Engineer: The target is a PAS domain-containing protein from Bacillota.

Target sequence: MAEVMKAIPFTQFSMEMRSGKIIDIDDGFTELLGYTEDDFEAGIVFKQFVPSVEYEEVITELREKFIDKRYVSYVQEFVAKDGKPLKVVAFYKIENKLLAGHRVIKVSAAVIE

Starting nanobody: QLQLVESGGGLVQPGGSLRLSCEASGFTFRLYDMGWYRQAPGKQRELVAFIMPSGIPDYADSVKGRFTISRDNAKNTVYLQMNSLRPEDTAIYYCAKLAMFIVDDDEDDYDYWGKGTPVTVSS

Modelled complex:
């Protein structure tokens, strides 16, 4: 029997750089984090799925990394809507495009347990 | 008081060159990404290029290879060298201080841009 390759659970989404508003999501976002399309239409921000006790540290670390790079990676936790933690490696890319006058970040995150 | 003062715009023929300058004051310039927006009549403002504190640039596809953004952190100045200009580059060009990565909605750290400098590419 051929060995089945296991897919690494991951998601891609975009956010508006200043506010952290989520502006695109894939099926992985819904599957991993539990937010529905209705939640997306009501509005989701990055802060909602980063552990609150670590949020300021995460933001500070990412800001420091972005000083000299437009592509950064960070090992962090996301928290699903139901409170379940996910350990991820997240890749952040600042895009040269705007939404409502602010730059957009493309995020790719893979669950690493 | 935060200020961004653009200069260097003007009238130029297709294929010509212009160098825009922007002198910044009222914030810690060396810590911020800086950029150039442009807006043509009846069109949305677009980000043409931005440059990180380290000098690493990024460009819109429409100007890549023709425009060069640079900065001088000692002079609080950002530049846009525009070569091989085309009529489609006609716009008002705005220097911008770009917001830091992710601020809460309650934070005061917003994008700012200057009053602009007009560039006309025409025969």

Analyst: All structures and binding outcomes here are computed predictions, not measurements.

Engineer: Numbering sequentially along each chain, the first round is D58Q in CDR2. Does it retain, exceed or fall short of the starting design's binding?

Analyst: It is predicted to fall short. Asp58 forms a salt bridge with target Arg70 and touches target Asn96. The glutamine variant cannot be placed reliably, so the cause is uncertain, and the starting design remains the current lead.

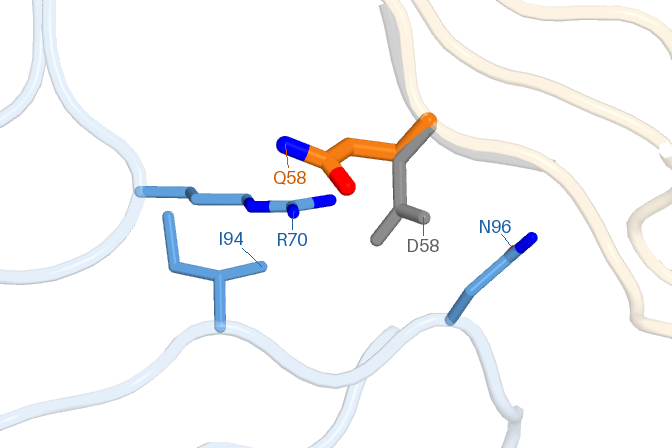
D58Q laid onto the earlier pose, with the old side chain gray, the new one orange, and target Arg70, Ile94 and Asn96 blue. These views use one predicted model apiece and draw its polar contacts as dashes; a bond that most other predictions lack is treated as absent in the text.

Engineer: What does F101Y, in CDR3, do to binding?

Analyst: It impairs predicted binding. Phe101 occupies a largely hydrophobic pocket that includes target Met15, Met17, Leu62, Phe66 and Ile105. Burying a hydroxyl there may be costly, though the variant has no dependable pose to confirm it.

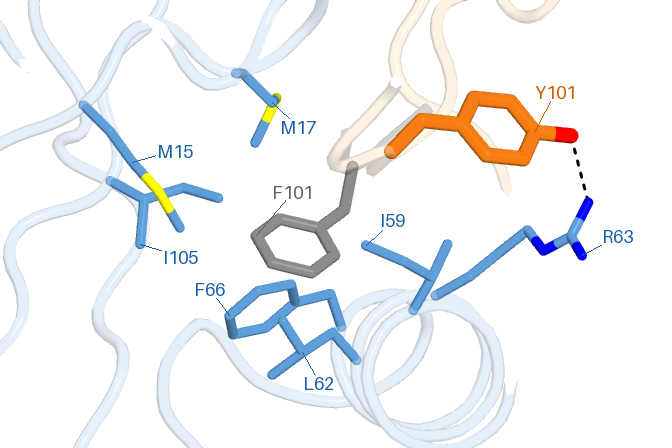
F101Y with target Met15, Met17, Leu62, Phe66 and Ile105.

Engineer: Is P57Y, in CDR2, likely to gain or lose affinity?

Analyst: Likely neither. Pro57 only grazes target Arg70, and tyrosine finds no lasting partner. The binder's framework gains contacts with target Asn96, Lys97 and Leu98, while its Asp33 and Leu47 let go of target Arg103. These changes may cancel out, and proline stays.

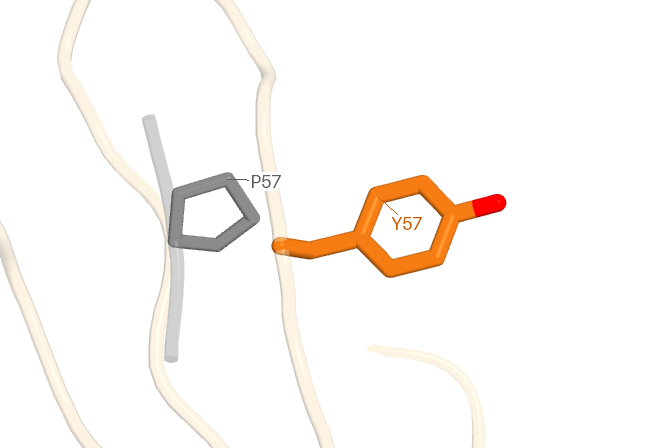
P57Y, with no target residue near enough to draw.

Engineer: How would binding shift with D104M in CDR3?

Analyst: It would probably not shift. Asp104 hardly reaches target Arg18 and Lys47, whereas methionine rests against target Glu56 and Ile59. The added contact brings no evident benefit and is not kept.

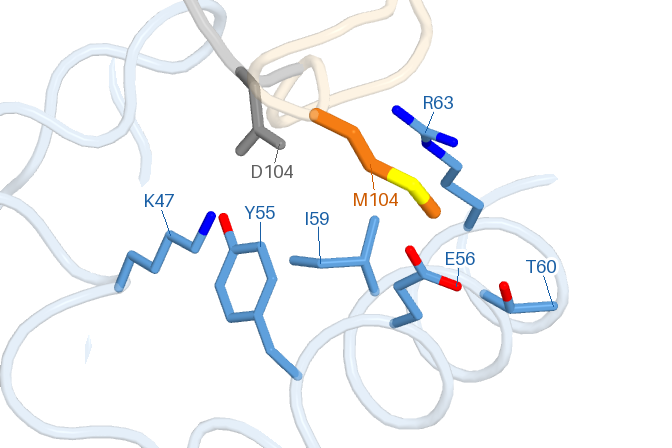
D104M with target Lys47, Glu56 and Ile59.

Engineer: My colleague thinks M52H, in CDR2, binds more poorly than the current lead. Is that true?

Analyst: Yes, according to the prediction. Met52 lies along target Asp68, Lys69 and Arg70. A rigid, polar ring may fit there less well than a flexible chain, but the variant's placement is too uncertain to say.

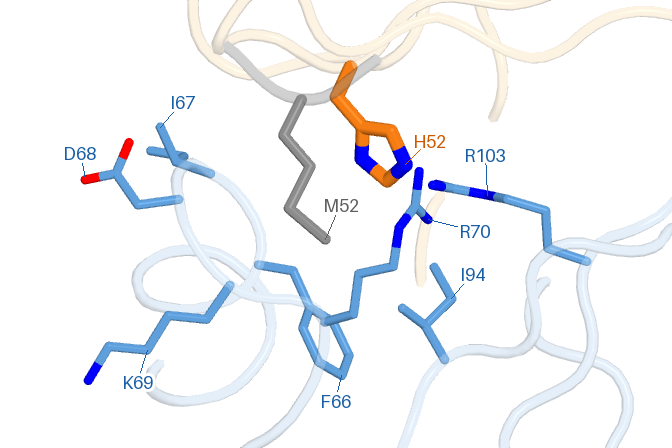
M52H with target Asp68, Lys69 and Arg70.

Engineer: Does F101I+Y110G, both in CDR3, match, exceed or fall short of the current lead?

Analyst: It is predicted to match it, so the lead stands. Ile101 reaches less of the pocket but keeps target Met17, Leu62 and Ile105, plus the hydrogen bond from its own backbone to target Arg63. Gly110 gives up most of tyrosine's contact with target Arg18. Neither ring seems indispensable in this combination.

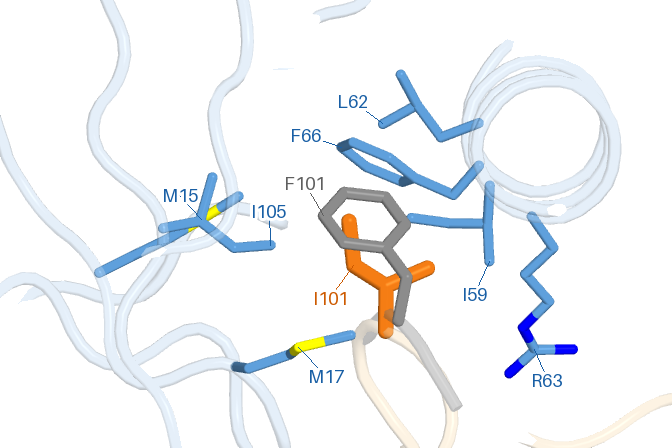
F101I with target Met17, Leu62, Arg63 and Ile105.

Engineer: Explain what D58G+D109Y, in CDR2 and CDR3, does to binding.

Analyst: It enhances predicted binding and becomes the current lead. Gly58 loses the salt bridge to target Arg70, while Tyr109 settles against target Arg18, which aspartate scarcely reached. The pose shifts: binder Met52 trades target Asp68 for Ile94, binder Ile56 meets target Arg70, and binder Tyr59 pairs backbones with target Asn96. Some packing against target Arg103 is lost. Glycine may make room for this arrangement, but neither mutation can be credited alone.

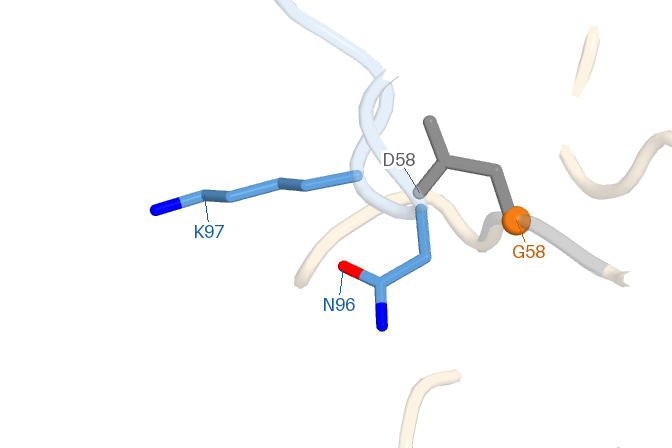
D58G with target Asn96 and Lys97, the old binder laid onto the new pose.

Engineer: Would you expect P57S, in CDR2, to gain or lose affinity?

Analyst: Affinity probably holds. Proline and serine both merely brush target Asn96, and serine also skims target Arg70. A salt bridge between binder Asp61 and target Lys97 disappears without evident cost. The lead is unchanged.

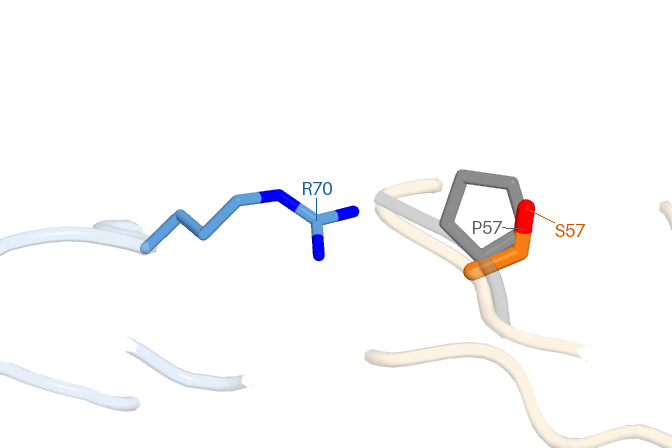
P57S with target Arg70.

Engineer: How would binding respond to Y59V, also in CDR2?

Analyst: It would probably stay level, so tyrosine remains. Either residue hydrogen-bonds through its backbone to the backbones of target Asn96 and Leu98, which suggests the side chain matters little.

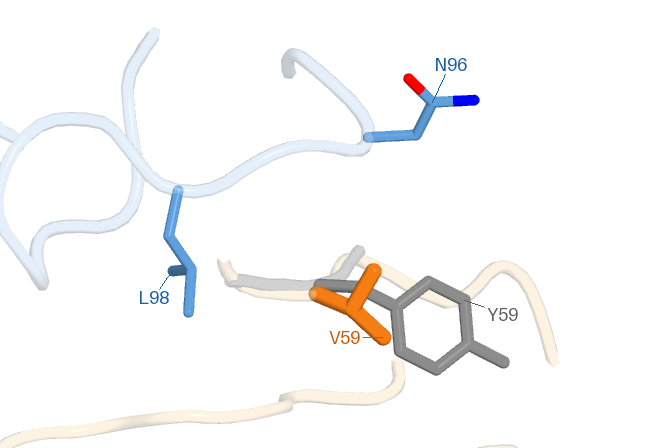
Y59V with target Asn96 and Leu98.

Engineer: For F101Y+I102S in CDR3, my colleague guesses poorer binding. What is your opinion?

Analyst: The prediction agrees. Tyr101 touches target Met17 and Ile59 but loses Leu62, Arg63 and Ile105. Binder Ile102 nestles against target Gly20, Phe46 and Ile59 and pairs backbones with target Met17 and Arg18, whereas serine makes only glancing contacts. Added polarity plausibly unseats the loop, despite new contacts from binder Val103 and Asp108.

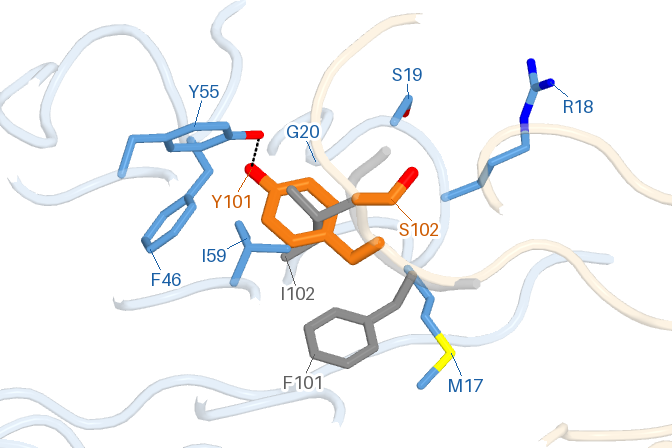
F101Y+I102S with target Met17, Arg18, Gly20, Phe46 and Ile59.

Engineer: Does A99Q, in CDR3, retain, exceed or fall short of the lead's binding?

Analyst: It is expected to retain it, and is not adopted. Both residues touch target Arg18 and use their backbone to hydrogen-bond with target Arg103. The longer side chain finds nothing new.

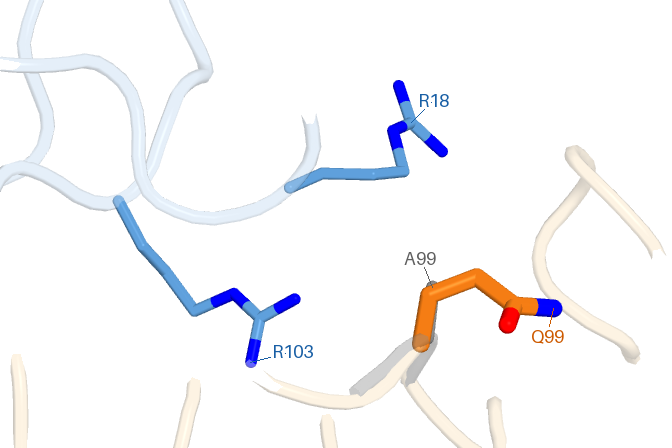
A99Q with target Arg18 and Arg103.

Engineer: What does S54N+F101W, in CDR2 and CDR3, do to binding?

Analyst: It impairs modelled binding. Asn54 keeps serine's contact with target Asp68 and adds a hydrogen bond to that residue's backbone. Trp101 stays in the pocket and reaches target Phe66, but its backbone loses the bond to target Arg63. Tryptophan may be too bulky, although this round cannot separate the two mutations.

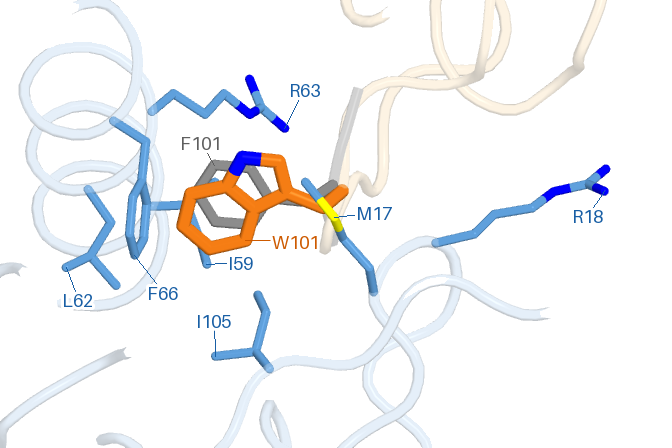
F101W with target Met17, Leu62, Arg63, Phe66 and Ile105.

Engineer: Assess whether F50E, in CDR2, gains or loses affinity.

Analyst: It is likely to lose a great deal. Phe50 lies against target Ile94, Leu98 and Arg103, and no trustworthy pose emerges with glutamate. A carboxylate is presumably a poor cover for that partly hydrophobic surface.

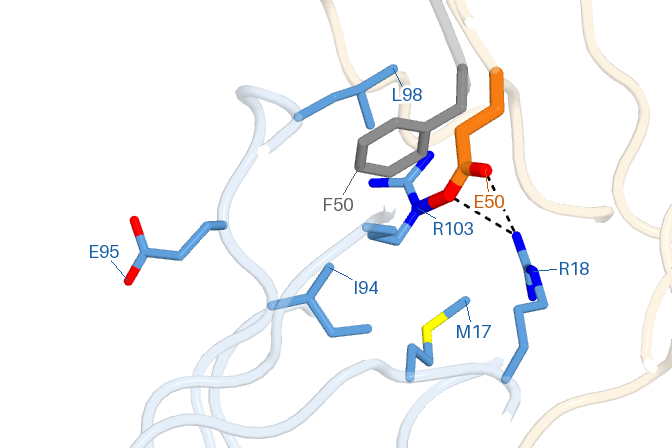
F50E with target Ile94, Leu98 and Arg103.

Engineer: How would binding shift if CDR1 took on L31R?

Analyst: It would probably strengthen, and this variant becomes the current lead. Leu31 only skims target Ile67, while arginine forms a salt bridge with Glu64 on the same target helix. Its length and charge appear to put a nearly idle position to use.

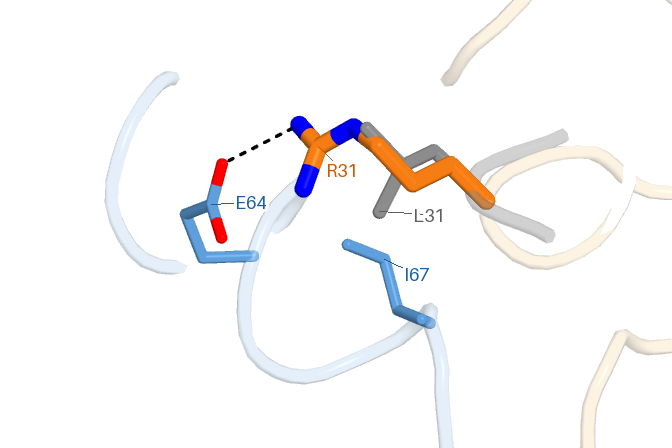
L31R with target Glu64 and Ile67.

Engineer: Is my colleague right that P57G+G58S, in CDR2, binds less well than this lead?

Analyst: Yes, predicted binding is weaker. Pro57 and Gly58 have little contact with the target. Both replacements hydrogen-bond to target Arg70, and Ser58 also bonds to the backbone of target Glu95, but binder Tyr59 loses its backbone pairing with target Asn96. That loss, or altered loop flexibility, may outweigh the new bonds.

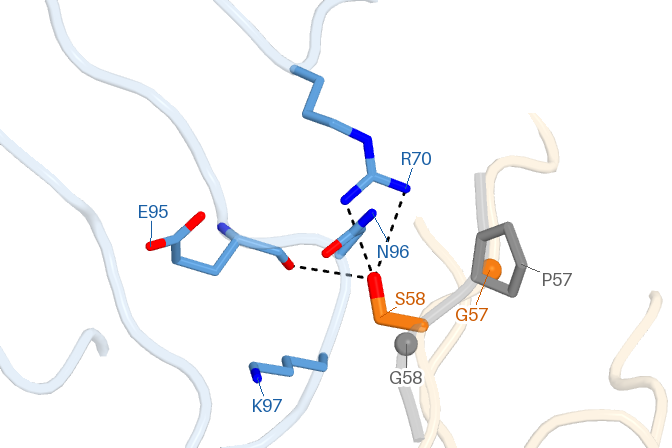
P57G+G58S with target Arg70, Glu95, Asn96 and Lys97.

Engineer: Does F50E+D104P, in CDR2 and CDR3, match, exceed or fall short of the lead?

Analyst: It is predicted to fall far short. Glu50 forms salt bridges with target Arg18 and Arg103, and Pro104 removes a negative charge near target Glu56. Yet position 50 loses target Ile94, and binder Leu98 and Ala99 detach from target Arg103. Since F50E also fares badly alone, charge pairing seems unable to replace the ring.

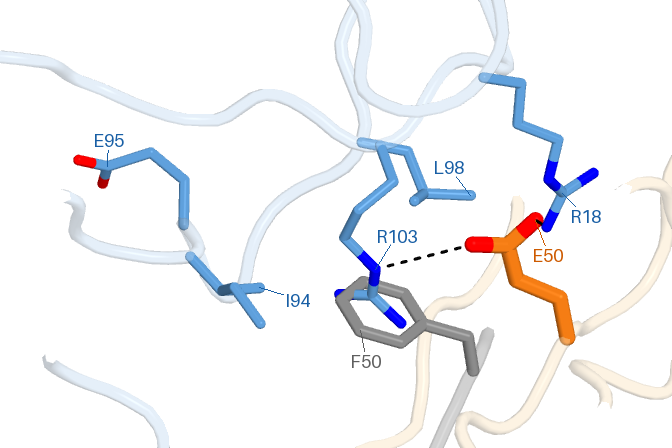
F50E with target Arg18, Ile94, Leu98 and Arg103.

Engineer: Is S54D+G58D, in CDR2, likely to gain or lose affinity?

Analyst: It is likely to lose heavily. Ser54 touches target Asp68, so an aspartate there could be repelled. Restoring Asp58 could crowd target Asn96 and Lys97, which glycine just brushes. Both ideas are tentative, because the mutations come together and the pose is unresolved.

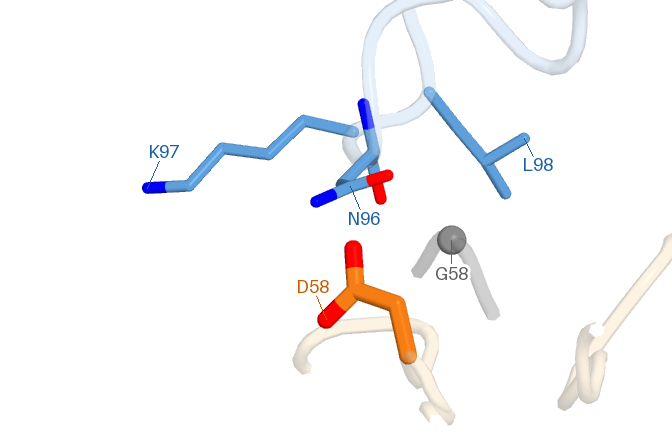
G58D with target Asn96, Lys97 and Leu98.

Engineer: How would binding change with I56F in CDR2?

Analyst: It would probably strengthen, making this the current lead. Ile56 contacts target Arg70, and phenylalanine keeps that contact while extending to target Glu95 and Asn96. Binder Met100 also meets target Arg63. The broad ring plausibly covers more of the carbon portions of those polar residues.

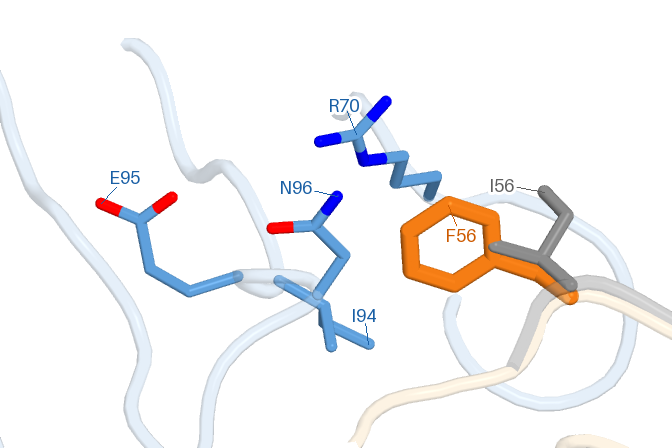
I56F with target Arg70, Glu95 and Asn96.

Engineer: My colleague expects F50P, in CDR2, to bind more poorly. Do you agree?

Analyst: Yes, the predicted loss is large. Proline still touches target Leu98 and Arg103 but misses Ile94, and binder Tyr59 loses its backbone bond to target Leu98, though some contacts appear elsewhere. Proline may both underfill the site and distort the binder's strand.

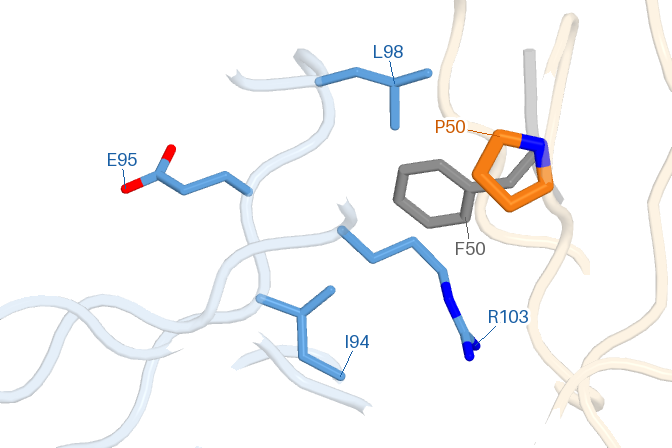
F50P with target Ile94, Leu98 and Arg103.

Engineer: Which design comes out best overall?

Analyst: The one carrying L31R+I56F+D58G+D109Y. It is predicted to bind far better than the start, and its interface is modelled with confidence.

Final sequence: QLQLVESGGGLVQPGGSLRLSCEASGFTFRRYDMGWYRQAPGKQRELVAFIMPSGFPGYADSVKGRFTISRDNAKNTVYLQMNSLRPEDTAIYYCAKLAMFIVDDDEDYYDYWGKGTPVTVSS

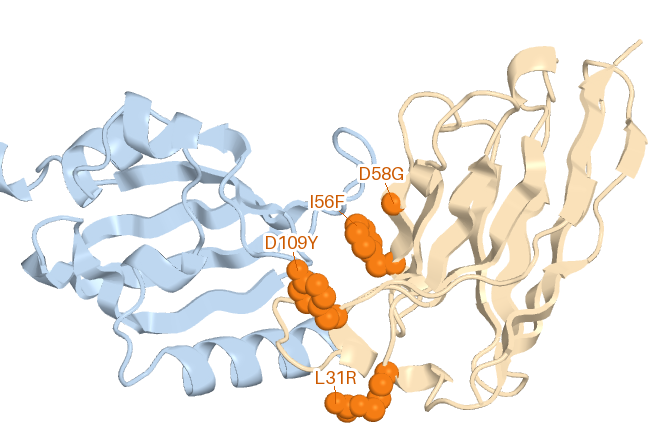
The final complex, with the target pale blue, the binder pale orange, and side chains that differ from the start as orange spheres.

Engineer: What does this target want from a binder?

Analyst: The predictions favor two hydrophobic anchors. In CDR3, Phe101 and Ile102 fill the site around target Met17, Phe46, Ile59, Leu62 and Ile105, secured by backbone hydrogen bonds. Isoleucine is tolerated at 101, at least alongside Y110G. In CDR2, Phe50 covers target Ile94, Leu98 and Arg103.

Around those anchors, they favor arginine at binder position 31 to pair with target Glu64, an aromatic ring at 56 against target Arg70, Glu95 and Asn96, and intact backbone pairing at 59. Binder Gly58 and Tyr109 are favored as a pair, although neither is a main contact in the final model.

They argue against glutamate or proline at binder position 50, histidine at 52, glutamine at 58 and tyrosine at 101. Tryptophan at 101, serine at 102 and aspartates at 54 and 58 also look unfavorable, on evidence from paired mutations only. Extra polar bonds are not expected to help when they cost an anchor or its backbone pairing.